# Editing a nanobody against a glutathione S-transferase

The target, a glutathione S-transferase from Gammaproteobacteria: MKLYYANSVCSLAVRIILHELSISCEYEAVNLKTKQTETGTDYLKVNPKGSVPALVLNNSEVLTENAVILQYLADINYAVELLPPVGEISRYRTLEWLNFVSTDLHRYCAPLFWSKFSDETKNTVFTPILKKKLLVVDTHLQDNKFLMGNRFTLGDGYLFVILIWLAKLKVDMNEWPNLSRYFSDMKQCKSVQKALEEEGLTNL

The starting nanobody, numbered sequentially along its chain: QVQLQESGGGLVQAGGSLRLSCAASGNTSSINRTGWYRQAPGKEREFVAGIYRDRTYYADSVKGRFTISRDNAKNTVYLQMNSLKPEDTAVYYCAATIRGESGPYWGQGTQVTVSS

Structure prediction before any mutation:
């Protein structure tokens, strides 16, 4: 398998889960501005949507969408600790968190990096909504070590990437003490440490 | 490369017990997940129990009745099945994953039949 990624974007969640699964994968970086891969390939021929991640399977099929790739990897490896079995409610509770992270948190956080939006738009539209969503997570983590209780699951891999983005944006984590504790705990996970080392993110 | 061999299946009356064994051979030092799955006639293969990093996991349908355990010296994983019901009738498969590889190795399966 080969993962097309970019440094410190949502594809980092796939890298974390690959290490959690202890499976080997090839990695190829994509310049998201030029849409060229590190080997000089036109990335739009790999994924016409132009985003990362994209996972090239052993049969040469290309799977896209970060949350879908995470589910696929857990299911084909029978990793019931990361994603519970089909038909059990705990599977859908795991997917509920994963979907919340991938939509509500990602979509209100990512625009804060975009130069096309004015500071006024960021501060009056995106940031207030993002902070309300972060409060939901912080409140939940008061009584839970991870999103699904005491166990690391797919949603945690993606949530951690969002927290890296908050750190890059210099968001004051003192407003969310449980998220701050959670971020520190996640940095102690071996799979997370390996993923951070591979992307040069060890100074967080 | 890992080979898995199940044993201990058979016919048992409802309320009875069986113990399944899964013996692993080959590259056993690289095994990271082991578990039991079952497939009843006309149904999809479903998860029963698993071990990962010294933690055990159970399907809701078997919690409190089944116990998974491991003997590392024998490279063997066990499934103790108590309070068996006719609904537990299936072929039981052992599965194991290997570090660095995606997807599991499967045993050939062992039949468990629970009579009413």
């Amino acid at each position: 398998m080969k993962l097309y990624y970019a440094n410190s974007v949502c594809s980092l969640a796939v890298r974390i889960i690959l290490h959690e699964l202890s499976i080997s994968c090839e990695y190829e970086a994509v310049n998201l501005k030029t849409k060229q891969t590190e080997t000089g390939t036109d990335y739009l021929k790999v994924n016409p949507k132009g985003s990362v991640p994209a996972l090239v399977l052993n049969n040469s099929e290309v799977l896209t969408e970060n949350a879908v790739i995470l589910q696929y990897l857990a299911d084909i490896n029978y990793a019931v600790e990361l994603l519970p079995p089909v038909g059990e409610i705990s599977r859908y509770r795991t997917l509920e968190w994963l979907n919340f992270v991938s939509t509500d948190l990602h979509r209100y956080c990512a625009p804060l990096f975009w130069s096309k939006f004015s500071d006024e738009t960021k501060n009056t539209v995106f940031t207030p909504i993002l902070k309300k969503k972060l409060l939901v997570v912080d409140t939940h983590l008061q009584d839970n070590k991870f999103l699904m209780g005491n166990r690391f699951t797919l949603g945690d891999g993606y949530l951690f990437v969002i927290l890296i983005w908050l750190a890059k944006l210099k968001v004051d984590m003192n407003e969310w003490p449980n998220l701050s504790r959670y971020f520190s705990d996640m940095k102690q996970c071996k799979s997370v440490q390996k993923a951070l080392e591979e992307e040069g993110l060890t100074n967080l | 490369q890992v080979q898995l061999q199940e044993s201990g299946g058979g016919l048992v009356q409802a309320g009875g017990s069986l113990r399944l064994s899964c013996a692993a051979s080959g590259n056993t030092s690289s095994i990271n997940r082991t578990g039991w799955y079952r497939q009843a006639p006309g149904k999809e293969r479903e998860f029963v129990a698993g071990i990962y990093r010294d933690r055990t996991y159970y399907a809701d349908s078997v919690k409190g009745r089944f116990t998974i355990s491991r003997d590392n010296a024998k490279n063997t994983v066990y499934l103790q099945m108590n309070s068996l019901k006719p609904e537990d009738t299936a072929v039981y498969y052992c599965a194991a994953t290997i570090r660095g590889e995606s997807g599991p190795y499967w045993g050939q399966g062992t039949q468990v039949t629970v009579s009413s």

All structures and outcomes here are computed rather than measured, with each effect judged by comparing predicted interfaces.

1. The first mutant carries Y57->F in the binder's CDR2, where the tyrosine lies against target V80, E81 and R151. The edit is predicted to be tolerated, and the starting design remains the current lead. Phenylalanine meets the same residues, which suggests that the ring does the work here and the hydroxyl is dispensable.

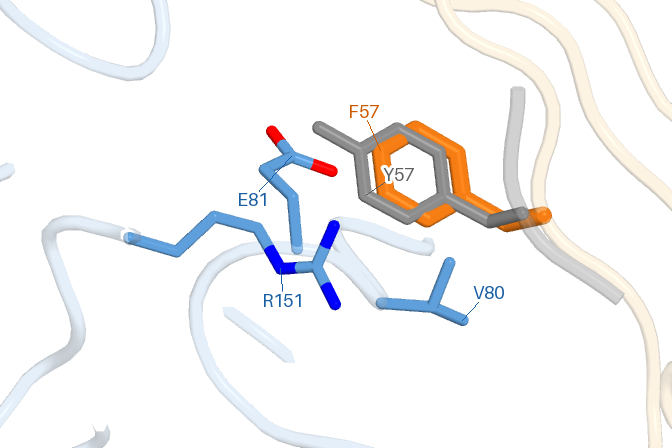
Y57->F beside target V80, E81 and R151, with the old side chain in gray, the new one in orange and target residues in blue. The close-ups each come from a single predicted structure, whose polar contacts are dashed; the description keeps to bonds found in a majority of the models.

2. The edit T97->L enlarges a CDR3 residue that only grazes target N77. This mutant ranks lower and is set aside. The model cannot place it reliably on the target, so the contacts offer no explanation, though the larger side chain may be hard to accommodate at the base of the loop.

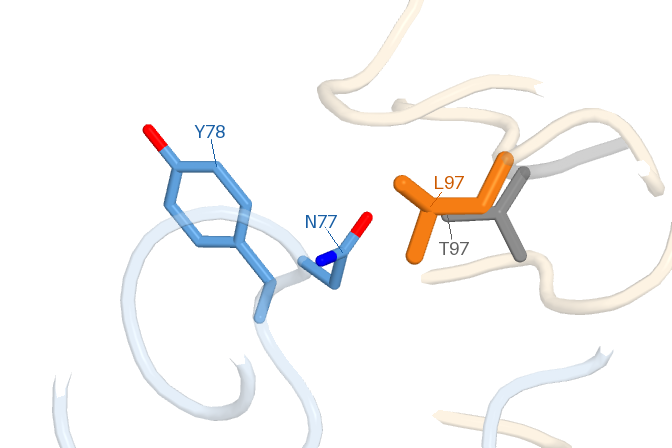
T97->L with target N77 and Y78.

3. In CDR2, R55->E reverses the charge of an arginine that rests against target R151, positive beside positive. The modelled interface improves, and the mutant becomes the current lead. E55 forms no lasting contact with the target in this model, so the gain probably comes from removing a repulsion.

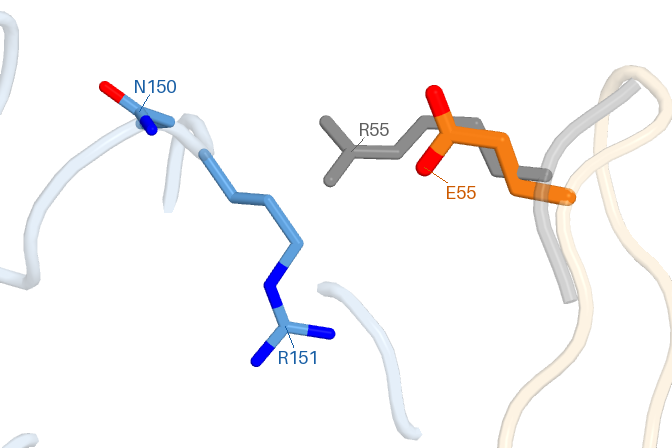
R55->E near target N150 and R151.

4. With T97->P, proline replaces the binder threonine at the fringe of target N77. The result is far inferior by the score, and T97 stays. P97 has no consistent partner on the target; elsewhere, binder Y52 gains a hydrogen bond to target E20, while binder D60 no longer rests against target E88. Proline lacks an amide hydrogen and restricts the backbone, so it may distort the start of CDR3. Together with the leucine result, this hints that position 97 matters for the shape of the loop.

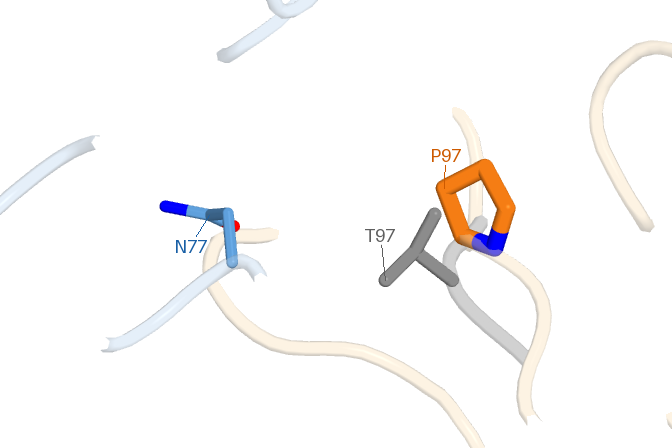
T97->P beside target N77.

5. The edit Y52->L replaces a CDR2 tyrosine that hydrogen-bonds to the backbone of target E20 and leans on target E81. The ranking is essentially unchanged, and the edit is not kept. Leucine preserves the E81 contact but cannot make the hydrogen bond, and the salt bridge from binder R53 to E20 also disappears. These polar links to E20 therefore appear to contribute little on balance.

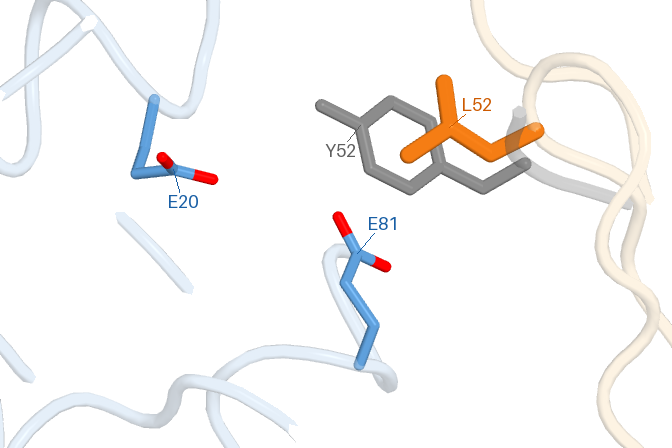
Y52->L with target E20 and E81.

6. This mutant combines R53->Y in CDR2 with G103->N and P104->F in CDR3. In the current lead, R53 forms a salt bridge with target E20, the backbone of G103 hydrogen-bonds to target N77, and P104 sits against target Y78. The modelled interface deteriorates sharply, and all three edits are dropped. No dependable binding geometry emerges. Added bulk beside N77 and Y78 is a plausible cause, but the edits cannot be judged separately.

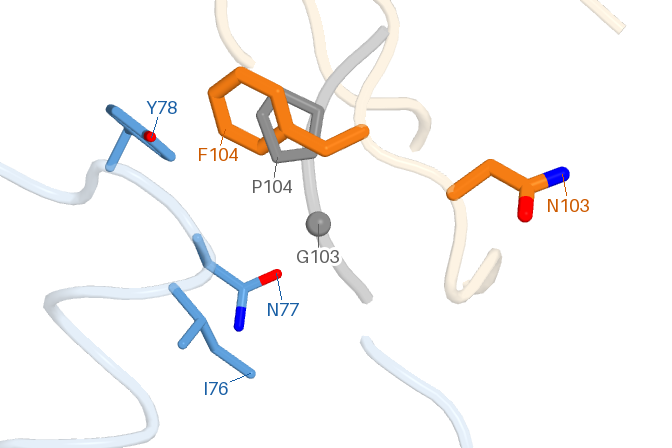
G103->N and P104->F near target I76, N77 and Y78, with the mutant laid onto the earlier design's pose.

7. R33->L alters a CDR1 arginine that contacts target A79 and forms a salt bridge with target E81. The edit is predicted to be severely damaging, so R33 is retained. The mutant's position on the target is left uncertain. Leucine offers nonpolar surface but neither the reach nor the charge of arginine, and the pairing with E81 is probably an anchor of the interface.

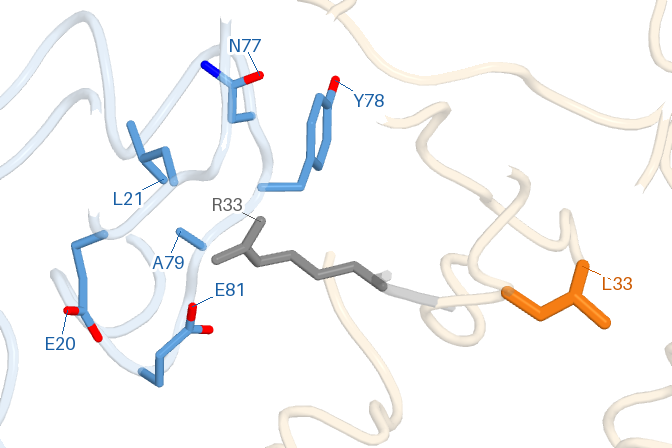
R33->L among target E20, L21, N77, Y78, A79 and E81, with the mutant superimposed on the earlier design's pose.

8. Here R33->L is joined by R99->E and G100->S in CDR3. Besides the contacts of R33 with target A79 and E81, these edits involve R99, which brushes target S22, and G100, whose backbone hydrogen-bonds to that of target S22 and S24. The mutant ranks far lower and is discarded. Again the model finds no trustworthy arrangement. Since R33->L alone is enough for a large drop, little can be learned about the other two edits.

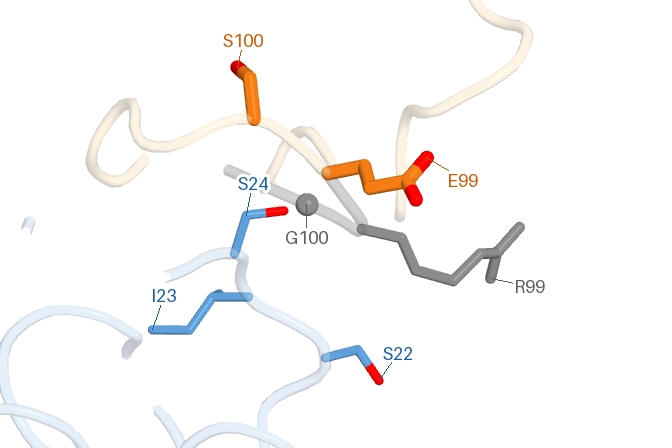
R99->E and G100->S near target S22, I23 and S24, with the mutant laid onto the earlier design's pose.

9. The edit S102->G removes a CDR3 side chain that touches target I23 and hydrogen-bonds to target N77. It is predicted to diminish binding and is not adopted. Glycine only skims those residues, and neighbouring G103 loses its own backbone hydrogen bond to N77. A new bond from binder N32 to the backbone of target L21 does not make up the difference. The serine probably both engages N77 and steadies this stretch of loop.

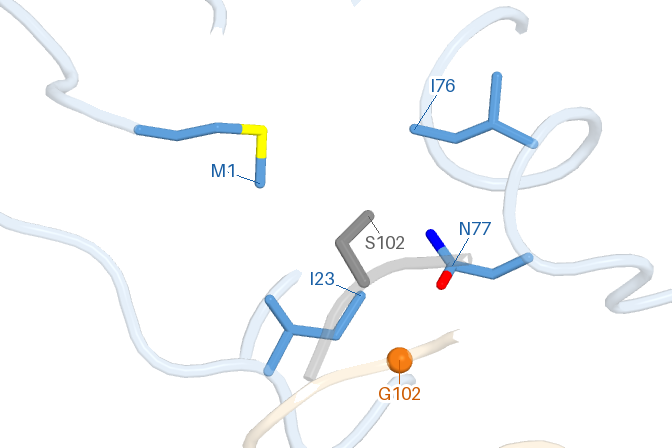
S102->G with target M1, I23, I76 and N77.

10. The next mutant brings together N32->G in CDR1, R53->Y and S102->G. N32 lies in marginal contact with target L21 and S22, R53 pairs with target E20, and S102 engages target I23 and N77. By the score the combination is far inferior, and the current lead stands. The complex cannot be modelled with confidence. S102->G is unfavorable by itself and may account for part of the loss, but the shares of the other edits are unknown.

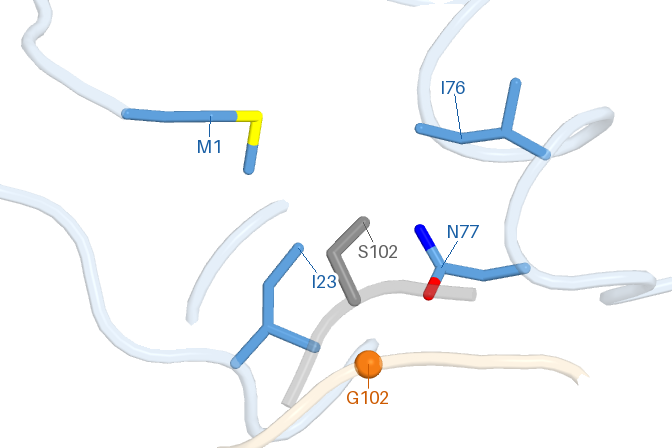
S102->G near target M1, I23, I76 and N77, with the mutant overlaid on the earlier design's pose.

11. R53->G, Y57->Q and R99->L are made together. The old binder residues supply, respectively, the salt bridge to target E20, a ring against target V80, E81 and R151, and a light touch on target S22. The modelled interface deteriorates greatly, and none of the edits is kept. G53 has no stable contact, L99 still just reaches S22, and Q57 retains only V80. Loss of the ring is a reasonable suspect, given that phenylalanine is tolerated there, although this mutant does not isolate it.

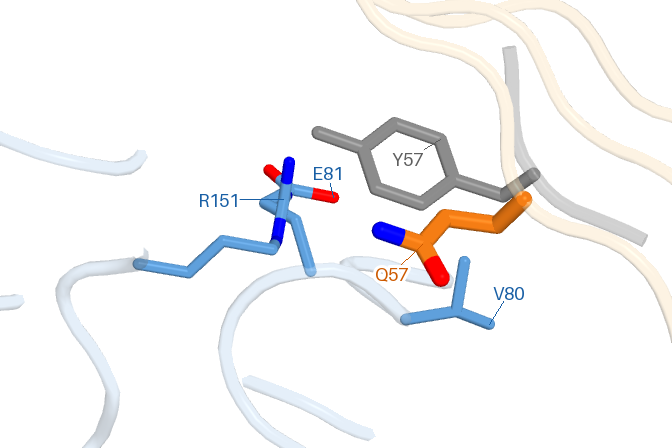
Y57->Q beside target V80, E81 and R151.

12. In CDR3, P104->A replaces the proline that sits against target Y78. The edit is predicted to be advantageous, and it joins E55 in the current lead. Alanine also rests against Y78, so the contacts do not explain the gain. Perhaps a methyl group suffices here, and freeing the backbone from the proline ring lets the loop settle more comfortably.

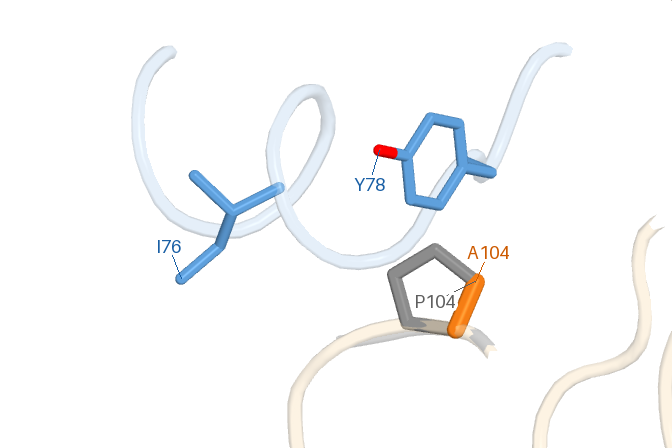
P104->A with target I76 and Y78.

13. S102->T adds a methyl group to the binder serine that hydrogen-bonds to target N77. The mutant ranks about level with the current lead, which keeps its serine. Threonine makes the same hydrogen bond. Set beside the glycine result, this suggests that the hydroxyl is the useful feature at position 102.

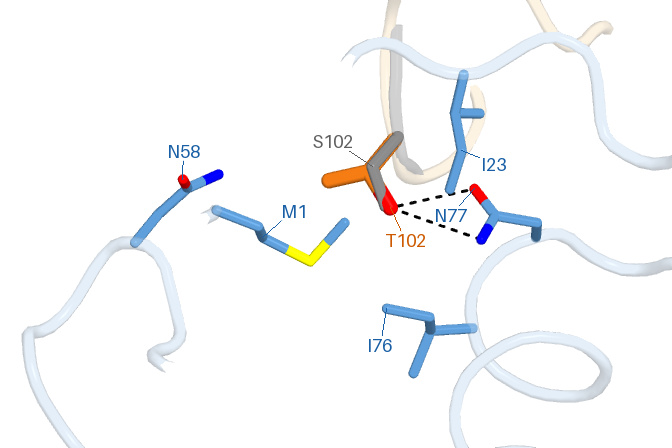
S102->T among target M1, I23, N58, I76 and N77.

14. The edit E55->D shortens the CDR2 glutamate, which in the current lead just reaches target R151. The modelled interface is much the same, and E55 stays. Aspartate has similarly faint contact with R151. Either acid avoids a second positive charge beside the target arginine, which seems to matter more than length.

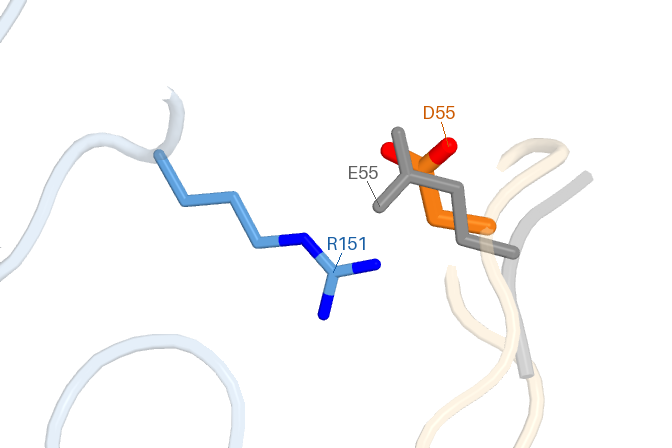
E55->D beside target R151.

15. G103->D puts an acidic side chain on the CDR3 glycine whose backbone hydrogen-bonds to target N77. The prediction is a large loss of binding, and the edit is rejected. D103 keeps no regular contact with the target, so the hydrogen bond is gone. The loop may need a backbone conformation, or a closeness of approach, that glycine allows most easily.

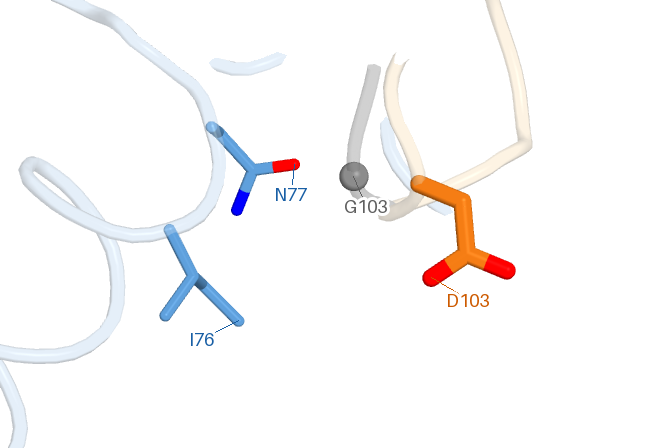
G103->D near target I76 and N77.

16. G103->H tries an imidazole ring at the same binder glycine, the backbone partner of target N77. This mutant ranks far below the current lead, and G103 is retained. Histidine only grazes N77, and binder G100 loses its backbone hydrogen bond to target S24, so the disturbance spreads along CDR3. That such different side chains both fare badly points to a steric or conformational need for glycine.

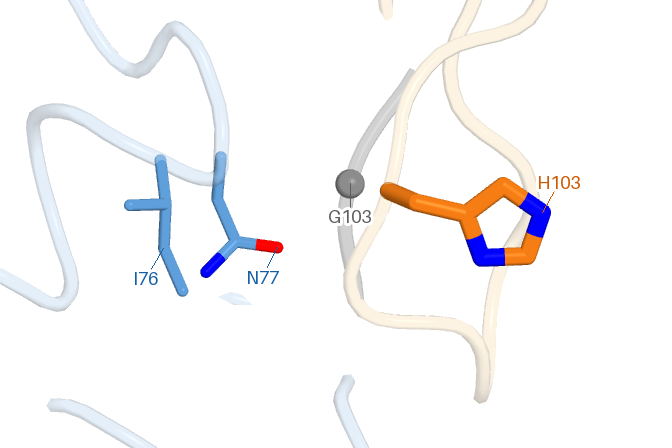
G103->H near target I76 and N77.

17. Three CDR2 edits are combined: Y52->F, R53->D and Y57->F. In the current lead, Y52 hydrogen-bonds to the backbone of target E20 and leans on target E81, R53 makes only slight contact with E20, and Y57 covers target V80, E81 and R151. The combination is predicted to boost binding, and all three edits are carried forward. F52 gives up the hydrogen bond but stays against E81, F57 keeps the tyrosine's contacts, and D53 has no persistent partner. The binder's E55 now forms a salt bridge with target R151, so a small shift of CDR2 may be responsible, but no single edit can be credited.

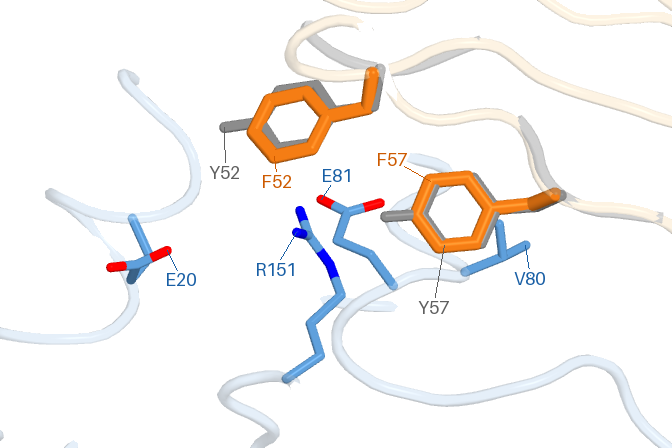
Y52->F and Y57->F with target E20, V80, E81 and R151.

The best design overall is mutant 17, which carries Y52->F, R53->D, R55->E, Y57->F and P104->A. It ranks far higher than the starting nanobody, and its interface is predicted with confidence.

Its sequence is: QVQLQESGGGLVQAGGSLRLSCAASGNTSSINRTGWYRQAPGKEREFVAGIFDDETFYADSVKGRFTISRDNAKNTVYLQMNSLKPEDTAVYYCAATIRGESGAYWGQGTQVTVSS

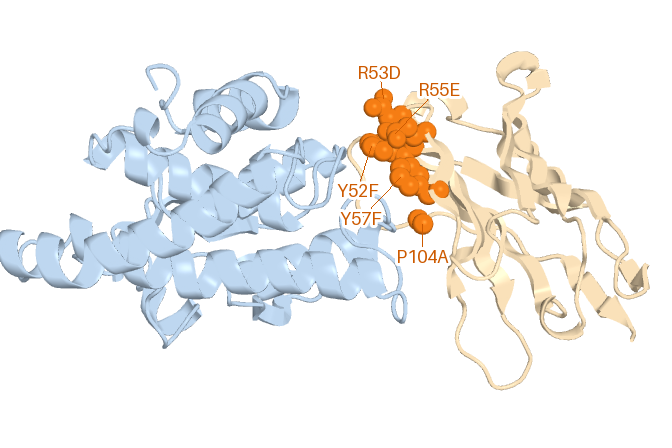
The final complex, with the target in pale blue, the binder in pale orange and side chains that differ from the start as orange spheres.

On this target, the predictions favor a binder built around the loop from target Y78 to E81. They call for arginine at binder position 33 to pair with E81, an aromatic ring at 57 across V80, E81 and R151, and a sizeable hydrophobic side chain at 52, which need not carry a hydroxyl. Beside target R151, binder position 55 does better with an acid than with arginine, while the salt bridge from position 53 to target E20 appears expendable. The binder's framework also contributes, with Y37 and W106 against target Y78, F47 against V80 and P85, and D60 at E88, though none of these is tested by an edit.

In CDR3, the predictions favor small residues that let the backbone approach the target. Glycine at 103 and serine or threonine at 102 hydrogen-bond to target N77, and alanine at 104 is preferred to proline against Y78. Glycine at 100 supplies backbone bonds to target S22 and S24, although it is never edited alone. The changes to avoid, by these models, are losing the arginine at 33, placing a positive charge at 55, removing the hydroxyl at 102, adding a side chain at 103, and replacing T97 with leucine or proline.